# A nanobody against a DUF2383 domain, one round at a time

The target is a DUF2383 domain-containing protein from an Acidobacteriota bacterium.

Target sequence: MDPAPTRVRERTRRLLGALYREEFRSAAYRAYYRRAREEHLRKMLGTFLDAQARMIGLLQGHLQDLGVQRAGRGVLLRVIRVVGSWVGTLTSLRGRDAILHRIQSEEGRGADHYGDEIDWEGWSEAEKQTLEGHACDQLYQKRWAGRIEDHLKSD

Starting nanobody: QVQLQESGGGLVQAGGSLRLSCAASGRTISGYFMGWYRQAPGKERELVATIFPDGRTYYADSVRGRFTIARDNAKNTVYLQMNSLNPEDTAVYYCNALRYDYDRLELLFYWGQGTQVTVSS

Backbone model:
């Protein structure tokens, strides 16, 4: 027998943590986008923001399936978005090299984090597929940011 | 890794003042966004005030001009000075610490246990 209440509570906690992390990153990348001028950088950031929006939607859907309807509307989440915007704005003021370095670190660390999360045995299959897909997306995004950084340095 | 303990709550008459304290332990709060939230019975938790690592502050409209948030990094403590209290300020007040950890690339947040503030008419 599955100890369902304990596993549901733990899945909920882990999904909420992921939602908060992605909302922070989305707010930070939106701040980068507002200051980015170079065409390749803007296209990259637009694509990453779209991927983050899709992941946030999937996480909210999984949380709703677990009975958590307020996850995307909490006051803490609104504060997290402000904090992310503040951090992102500060990074963007240091220039595009700082933005690109930060993005590569964030995408690489995120891929490692979600890669480790997949090993936890308590996920539903749908939840696991969401985490796997995002980890793969983040690895691709890290490499994309690296290519943009290399391209811009060779100017 | 950060533990937060609120104190200073209690019963006060309308028009009175209270000063809440949030003592942090485990780690210094100097890099944290510190905040006070409140929750009245039957209502959702709401933001009261936030202080940024650089000292900027934000207040909910309902408390602007009456409440002041301040941090003392040397004492590892955040304060909420509440003046001109009215019965609508009655709630459990919670301290929150939030920080993005650049070394671990993680969002960290912690809540205190809360302190009751009751304002009688």
């Amino acid at each position: 027998m599955d100890p369902a209440p304990t596993r549901v509570r733990e899945r909920t906690r882990r999904l909420l943590g992921a939602l908060y992390r992605e909302e922070f990153r989305s707010a930070a990348y939106r701040a980068y986008y507002r200051r980015a001028r170079e065409e390749h950088l803007r296209k990259m950031l637009g694509t990453f923001l779209d991927a983050q929006a899709r992941m946030i939607g999937l996480l909210q859907g999984h949380l709703q399936d677990l009975g958590v309807q307020r996850a995307g509307r909490g006051v803490l989440l609104r504060v997290i978005r402000v904090v992310g915007s503040w951090v992102g704005t500060l990074t963007s003021l240091r220039g595009r090299d700082a933005i690109l370095h930060r993005i590569q670190s964030e995408e690489g660390r995120g891929a490692d984090h979600y890669g480790d999360e997949i090993d936890w045995e308590g996920w539903s299959e749908a939840e696991k597929q969401t985490l796997e897909g995002h980890a793969c997306d983040q690895l691709y995004q890290k490499r994309w940011a690296g290519r943009i950084e290399d391209h811009l340095k060779s100017d | 890794q950060v533990q937060l303990q609120e104190s200073g709550g209690g019963l006060v008459q309308a028009g009175g003042s209270l000063r809440l304290s949030c003592a942090a332990s485990g780690r210094t709060i100097s890099g944290y966004f510190m905040g006070w939230y409140r929750q009245a019975p039957g209502k959702e938790r709401e933001l009261v005030a936030t202080i940024f690592p650089d000292g900027r502050t934000y207040y909910a409209d309902s408390v602007r001009g009456r409440f002041t948030i301040a941090r003392d990094n040397a004492k590892n403590t955040v304060y909420l000075q509440m003046n001109s209290l009215n019965p609508e300020d009655t709630a459990v007040y919670y301290c929150n610490a939030l920080r993005y950890d650049y070394d671990r690339l993680e969002l960290l947040f912690y809540w205190g246990q809360g302190t009751q503030v009751t304002v009688s008419s």

Residues are numbered sequentially along each chain, without an antibody numbering scheme. Every structure and binding outcome here comes from computation, not experiment.

The starting nanobody sits on a largely helical, hydrophobic face. Its CDR1 Phe33 lies against target Val83 and Trp86, CDR2 gathers around that tryptophan, and the framework covers target Val75 and Val79. CDR3 stretches from target Tyr20, Phe24 and Leu76 to the charged Arg102, Glu106 and Arg109. Each round makes substitutions in the template, meaning the best nanobody so far, and is judged against it.

Round 1. With tryptophan in place of Tyr102 and glutamate in place of Arg104, both in CDR3, predicted affinity goes up. Trp102 offers a larger ring to the same target residues, Val87 and Arg102. Position 104 still only grazes target Arg109, though the charges are now opposite, and the binder's Glu106 gains a salt bridge to target Arg21. Neither substitution can be credited separately, and both enter the template.

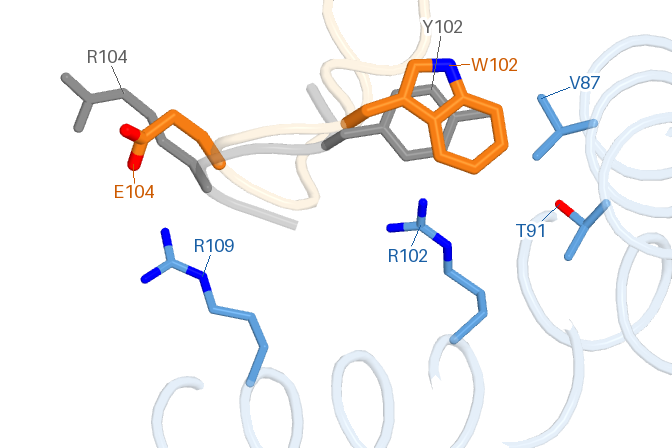
Tryptophan in place of Tyr102 and glutamate in place of Arg104 near target Val87, Arg102 and Arg109, with old side chains gray, new ones orange and target residues blue. These views use one predicted model apiece and draw its polar contacts as dashes; the description keeps to bonds found in a majority of the models.

Round 2. Tyrosine in place of Phe33 computes as strongly negative for binding. The phenylalanine rests on target Val83 and Trp86, whereas the variant has no reliable placement. The only addition is a hydroxyl, which may be too bulky or too polar for this spot.

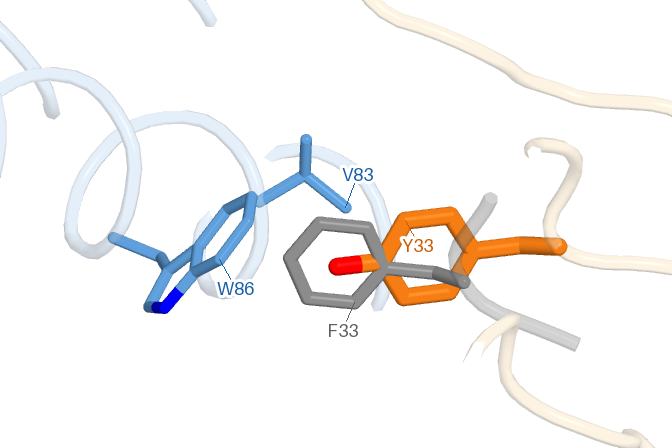
Tyrosine in place of Phe33, with target Val83 and Trp86.

Round 3. If we introduce tryptophan in place of Phe33 and methionine in place of Glu104, we see much looser predicted binding. No convincing complex emerges. The larger ring could crowd target Val83 and Trp86, but the charge near target Arg109 disappears too, so the cause is unresolved.

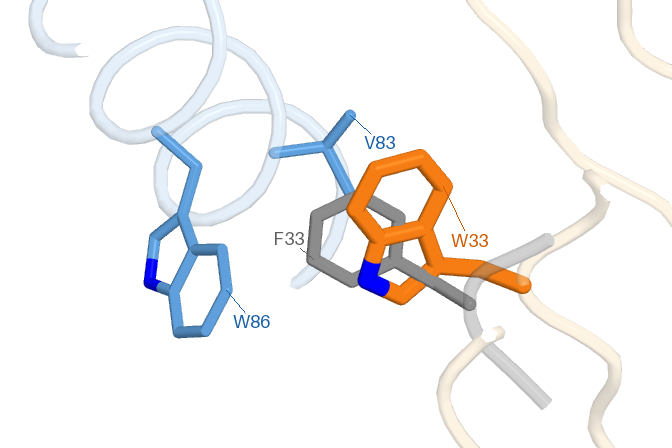
Tryptophan in place of Phe33, with target Val83 and Trp86.

Round 4. Should aspartate be adopted in place of Tyr100, the target is expected to be held far more weakly. This CDR3 tyrosine touches target Phe24 and Val87 and hydrogen-bonds to target Glu106. The variant cannot be placed with confidence, plausibly because aspartate removes the ring and brings negative charge toward that glutamate.

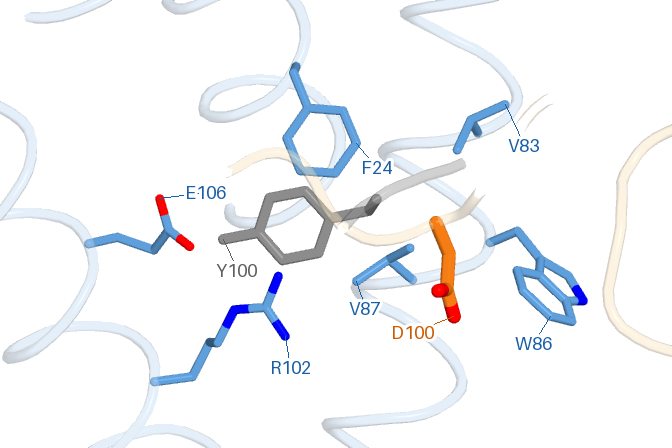
Aspartate in place of Tyr100, with target Phe24, Val87 and Glu106.

Round 5. With isoleucine in place of Tyr100, the modelled binder holds the target far less firmly. It has no dependable pose. Isoleucine is hydrophobic, but lacks the flat ring that meets target Phe24 and the hydroxyl that can reach target Glu106, suggesting that greasiness alone is insufficient.

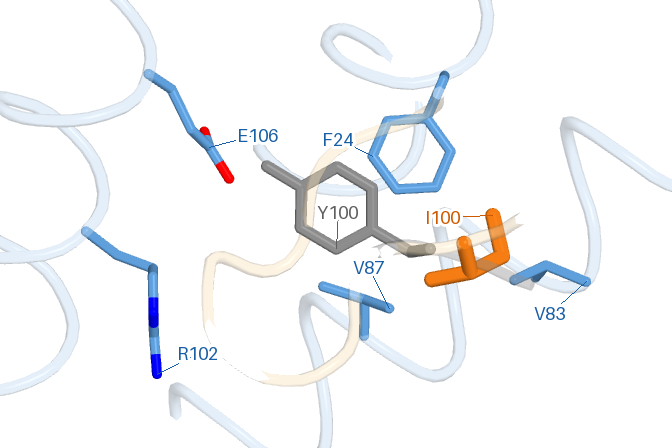
Isoleucine in place of Tyr100, with target Phe24, Val87 and Glu106.

Round 6. For asparagine in place of Leu107, the computed binding call is greatly weakened. The CDR3 leucine nestles against target Phe24 and Ile80, while the variant finds no clear position. An amide is probably a poor fit among side chains that offer it no hydrogen bonds.

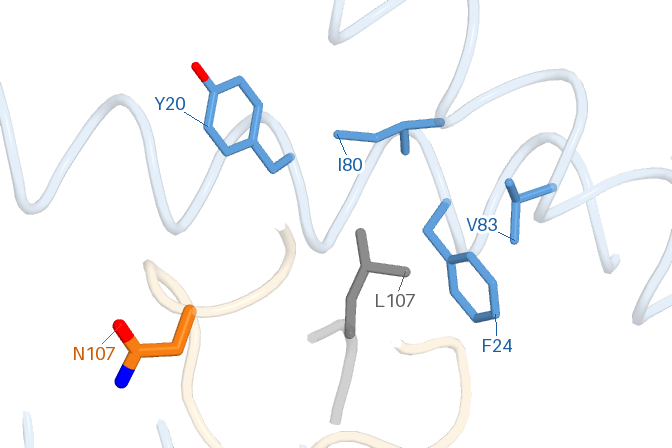
Asparagine in place of Leu107, laid onto the earlier design's pose, with target Tyr20, Phe24 and Ile80.

Round 7. Predicted affinity with tyrosine in place of Leu105 stays about the same. In CDR3, the leucine touches target Ser105 and Arg109. The tyrosine reaches target Arg21, Arg25, Glu106, Arg109, Gly110, His113 and Tyr114 and hydrogen-bonds to Gln138, while binder Trp102 picks up target Phe24 and Glu106. These contacts do not explain the flat result, and the template keeps leucine.

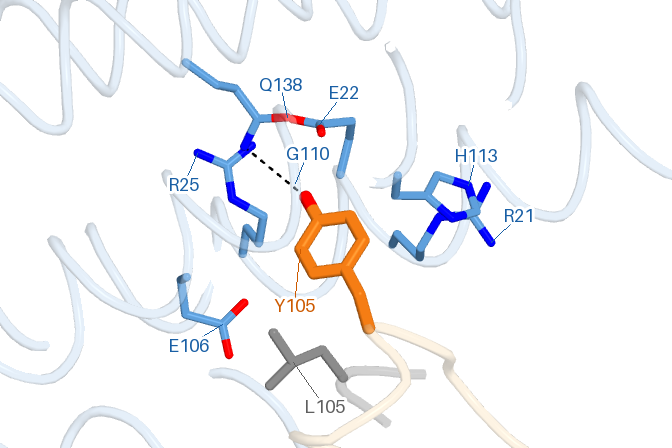
Tyrosine in place of Leu105, with the old binder laid onto the new pose, near target Arg21, Arg25, His113 and Gln138.

Round 8. Against the template, isoleucine in place of Phe33 computes as sharply negative for binding. The variant's position is uncertain. A branched side chain presumably cannot reproduce the flat surface that phenylalanine presents to target Val83 and Trp86.

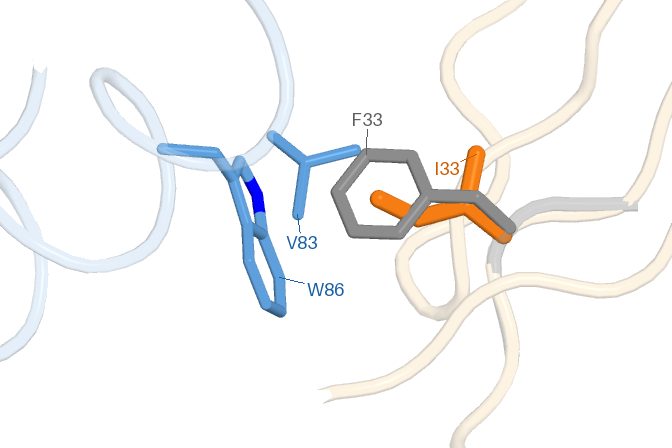
Isoleucine in place of Phe33, laid onto the earlier design's pose, with target Val83 and Trp86.

Round 9. If we put asparagine in place of Tyr100, the prediction is much looser binding. No trustworthy pose results. Asparagine can donate hydrogen bonds, but is likely too short to cover target Phe24 and Val87 while reaching Glu106. Since it is neutral, charge repulsion cannot explain all the losses here.

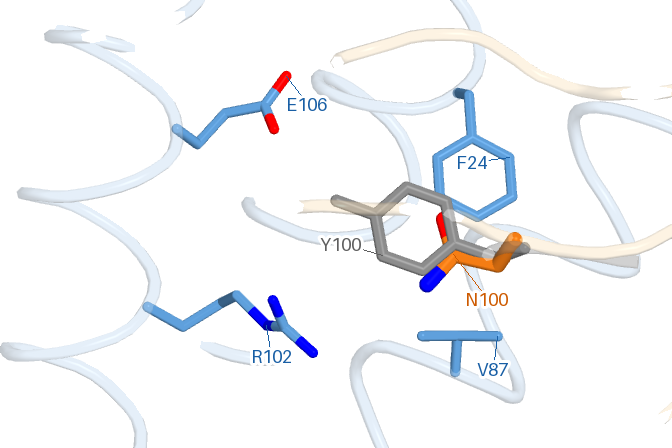
Asparagine in place of Tyr100, with target Phe24, Val87 and Glu106.

Round 10. Should we adopt tyrosine in place of Phe33 and valine in place of Leu98, the predicted hold is far weaker. Leu98, in CDR3, lies on target Ile80 and Val83, and valine might leave a gap there. However, the variant has no reliable pose, just as with Tyr33 alone, so valine's own effect is unknown.

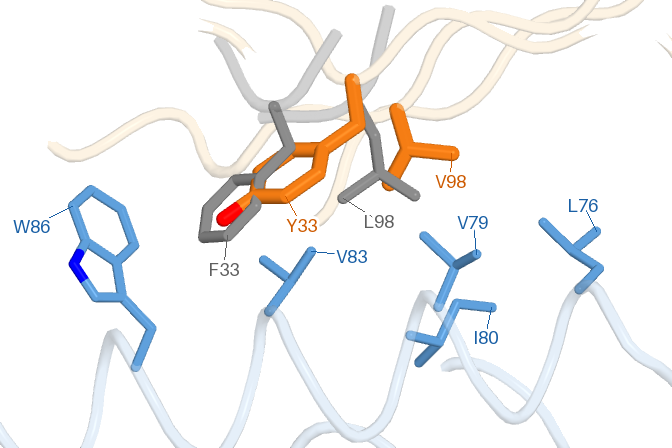
Tyrosine in place of Phe33 and valine in place of Leu98, with target Ile80, Val83 and Trp86.

Round 11. With leucine in place of Tyr58, the binder is predicted to hold the target more firmly. This CDR2 tyrosine makes no consistent contact, whereas leucine brushes target Val82, and binder Asp54 gains a hydrogen bond to target Trp86. So light a touch suggests an indirect benefit, perhaps from CDR2 settling differently. Leu58 joins the template.

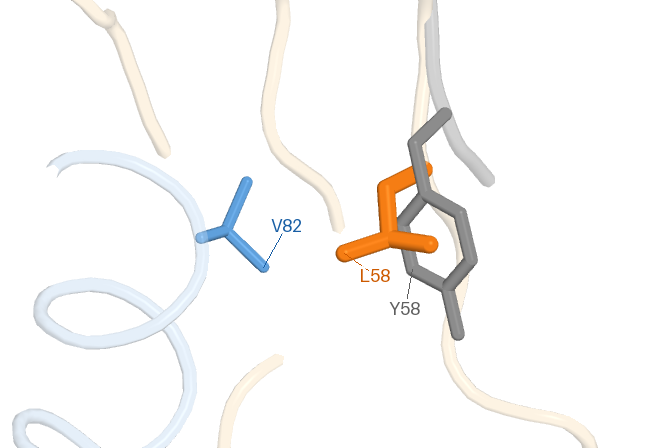
Leucine in place of Tyr58, with target Val82.

Round 12. For tyrosine in place of Leu98, the predicted binding call is much weakened. The leucine sits against target Val83, and the variant has no well-defined placement. A rigid ring with a polar tip may be hard to accommodate against this aliphatic stretch of helix.

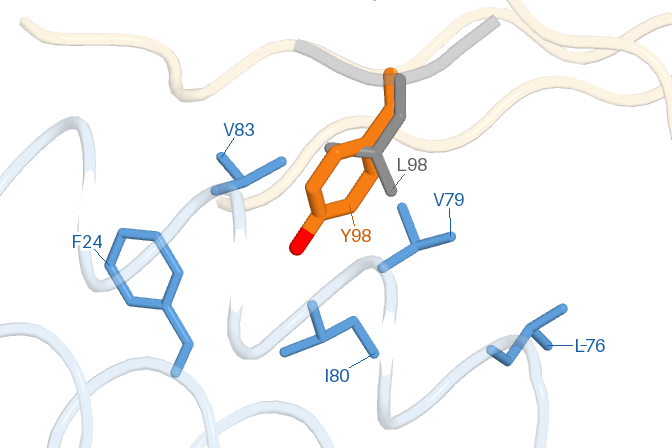
Tyrosine in place of Leu98, with target Val79, Ile80 and Val83.

Round 13. Predicted affinity with isoleucine in place of Tyr100, now alongside Leu58, drops steeply. As in round 5, no credible pose remains. The CDR2 change apparently cannot make up for tyrosine's packing on target Phe24 and Val87 and its bond to Glu106.

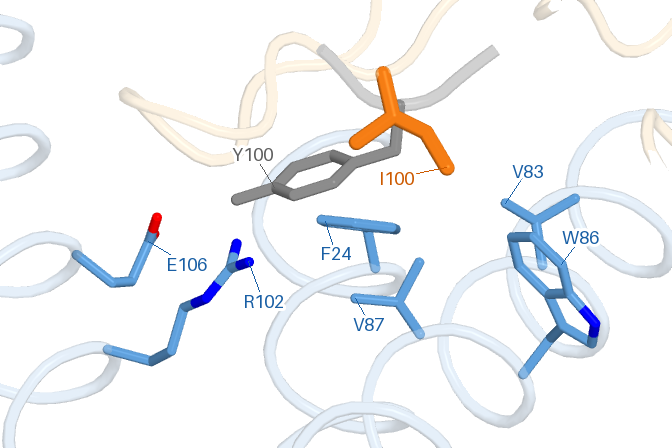
Isoleucine in place of Tyr100, with target Phe24, Val87 and Glu106.

Round 14. Valine in place of Asp54 computes as negative for binding. The CDR2 aspartate hydrogen-bonds to target Trp86, but valine has no side-chain acceptor and makes no lasting contact. Binder Leu107 gains packing on target Tyr20, which seems not to compensate. The lost bond may be responsible, or valine may suit the loop's shape poorly.

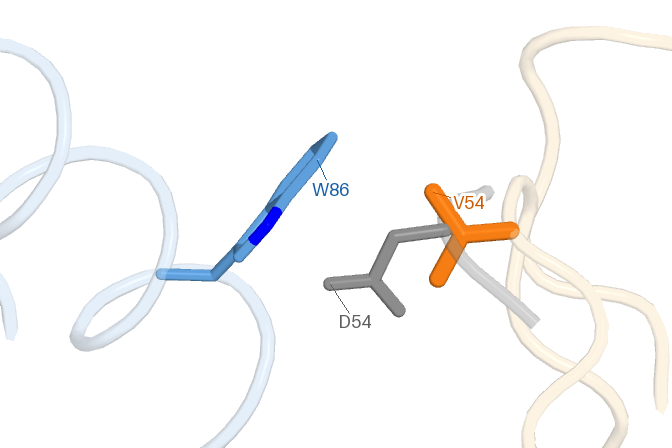
Valine in place of Asp54, with target Trp86.

Round 15. If we introduce tyrosine in place of Phe33 on the Leu58 template, modelled binding is far looser. Again the complex is poorly defined, reinforcing the inference that target Val83 and Trp86 favor an unadorned phenyl ring.

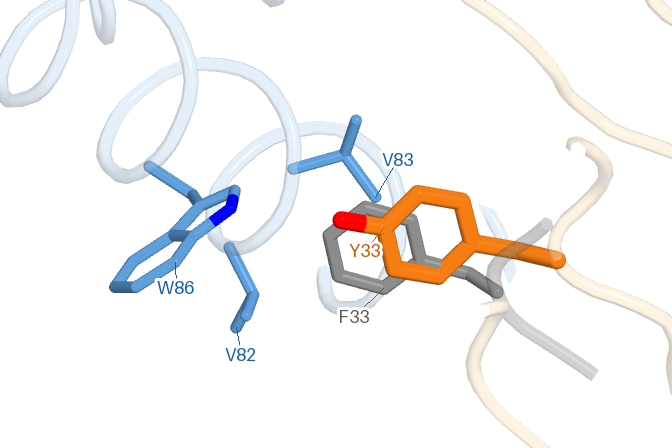
Tyrosine in place of Phe33, with target Val82, Val83 and Trp86.

Round 16. Should histidine be adopted in place of Tyr100 and glutamine in place of Glu104, the target is expected to be held much more weakly. Histidine keeps the packing on target Phe24 and Val87 but loses the hydrogen bond to Glu106. Gln104 still skims target Arg109, now without a charge. The missing bond fits the other results at position 100, although this pair cannot isolate it.

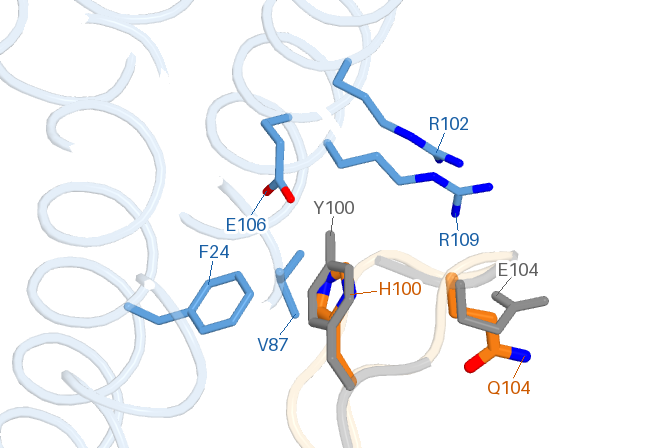
Histidine in place of Tyr100 and glutamine in place of Glu104, with target Phe24, Val87, Glu106 and Arg109.

Round 17. With tryptophan in place of Phe109, the modelled binder grips the target more firmly. In CDR3, the phenylalanine touches only target Leu76, while tryptophan also covers Tyr20 and Gly17, whose lack of a side chain plausibly leaves room for it. Binder Leu98 gains target Val79 and Ile80, and Trp102 gains target Leu90. Binder Asp54 loses its bond to target Trp86, so that bond appears dispensable here. Trp109 enters the template.

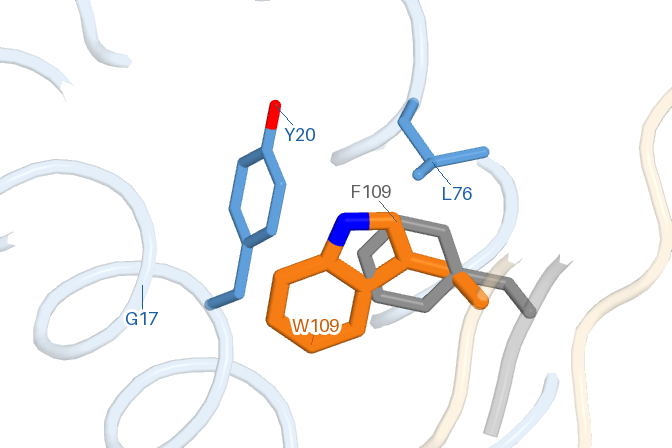
Tryptophan in place of Phe109, with target Gly17, Tyr20 and Leu76.

Round 18. For phenylalanine in place of Leu98, the computed binding call is weakened. Both side chains meet target Val79, Ile80 and Val83. Binder Leu58 now packs against target Val82 and binder Glu106 forms a salt bridge with target Arg21, but Trp109 leaves target Gly17. As with tyrosine here, the ring may be too bulky, nudging its neighbors. Leucine stays.

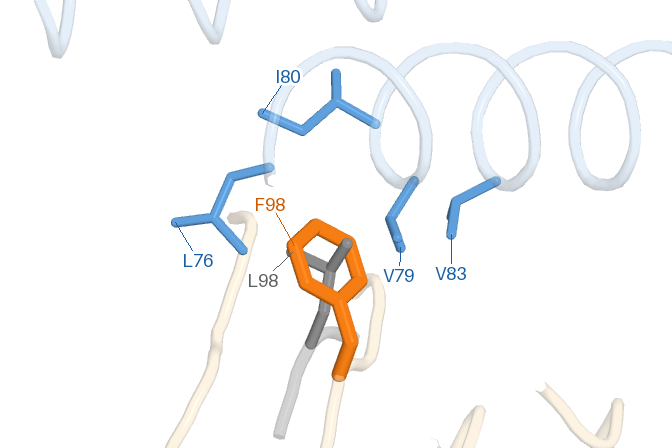
Phenylalanine in place of Leu98, with target Val79, Ile80 and Val83.

The best design overall comes from round 17 and carries Leu58, Trp102, Glu104 and Trp109. Its predicted binding is far better than the starting nanobody's, and its modelled interface is moderately confident.

Final nanobody: QVQLQESGGGLVQAGGSLRLSCAASGRTISGYFMGWYRQAPGKERELVATIFPDGRTLYADSVRGRFTIARDNAKNTVYLQMNSLNPEDTAVYYCNALRYDWDELELLWYWGQGTQVTVSS

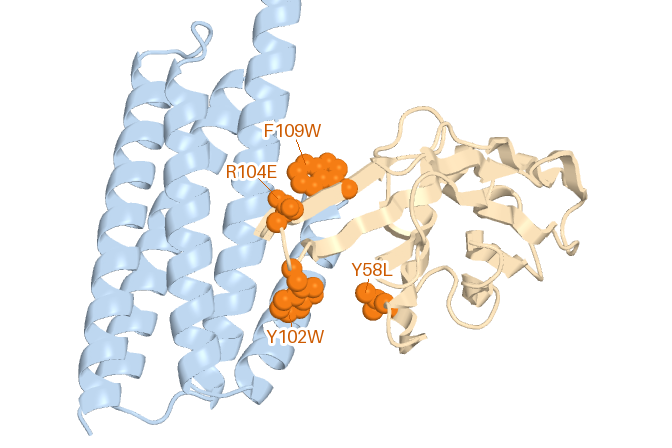
The whole final complex, with the target pale blue, the binder pale orange and side chains that differ from the start as orange spheres.

The predictions favor closely fitted hydrophobic side chains on this target. On the binder, they call for phenylalanine at 33 against target Val83 and Trp86, leucine at 98 against target Val79, Ile80 and Val83, and leucine at 107 against target Tyr20, Phe24 and Ile80. Position 100 favors tyrosine, which both packs on target Phe24 and Val87 and hydrogen-bonds to Glu106. Tryptophan suits position 109, over target Gly17, Tyr20 and Leu76. Trp102, against target Val87, Leu90 and Arg102, is favored together with Glu104. Toward the edges, leucine is preferred to tyrosine at 58 and aspartate to valine at 54, while 105 accepts leucine or tyrosine.

The same predictions argue against changing the ring at 33, placing an aromatic at 98, shortening the side chain at 100 or putting a polar amide at 107. Extra contacts alone do not ensure better predicted binding: added bulk seems to help only where the target has room for it.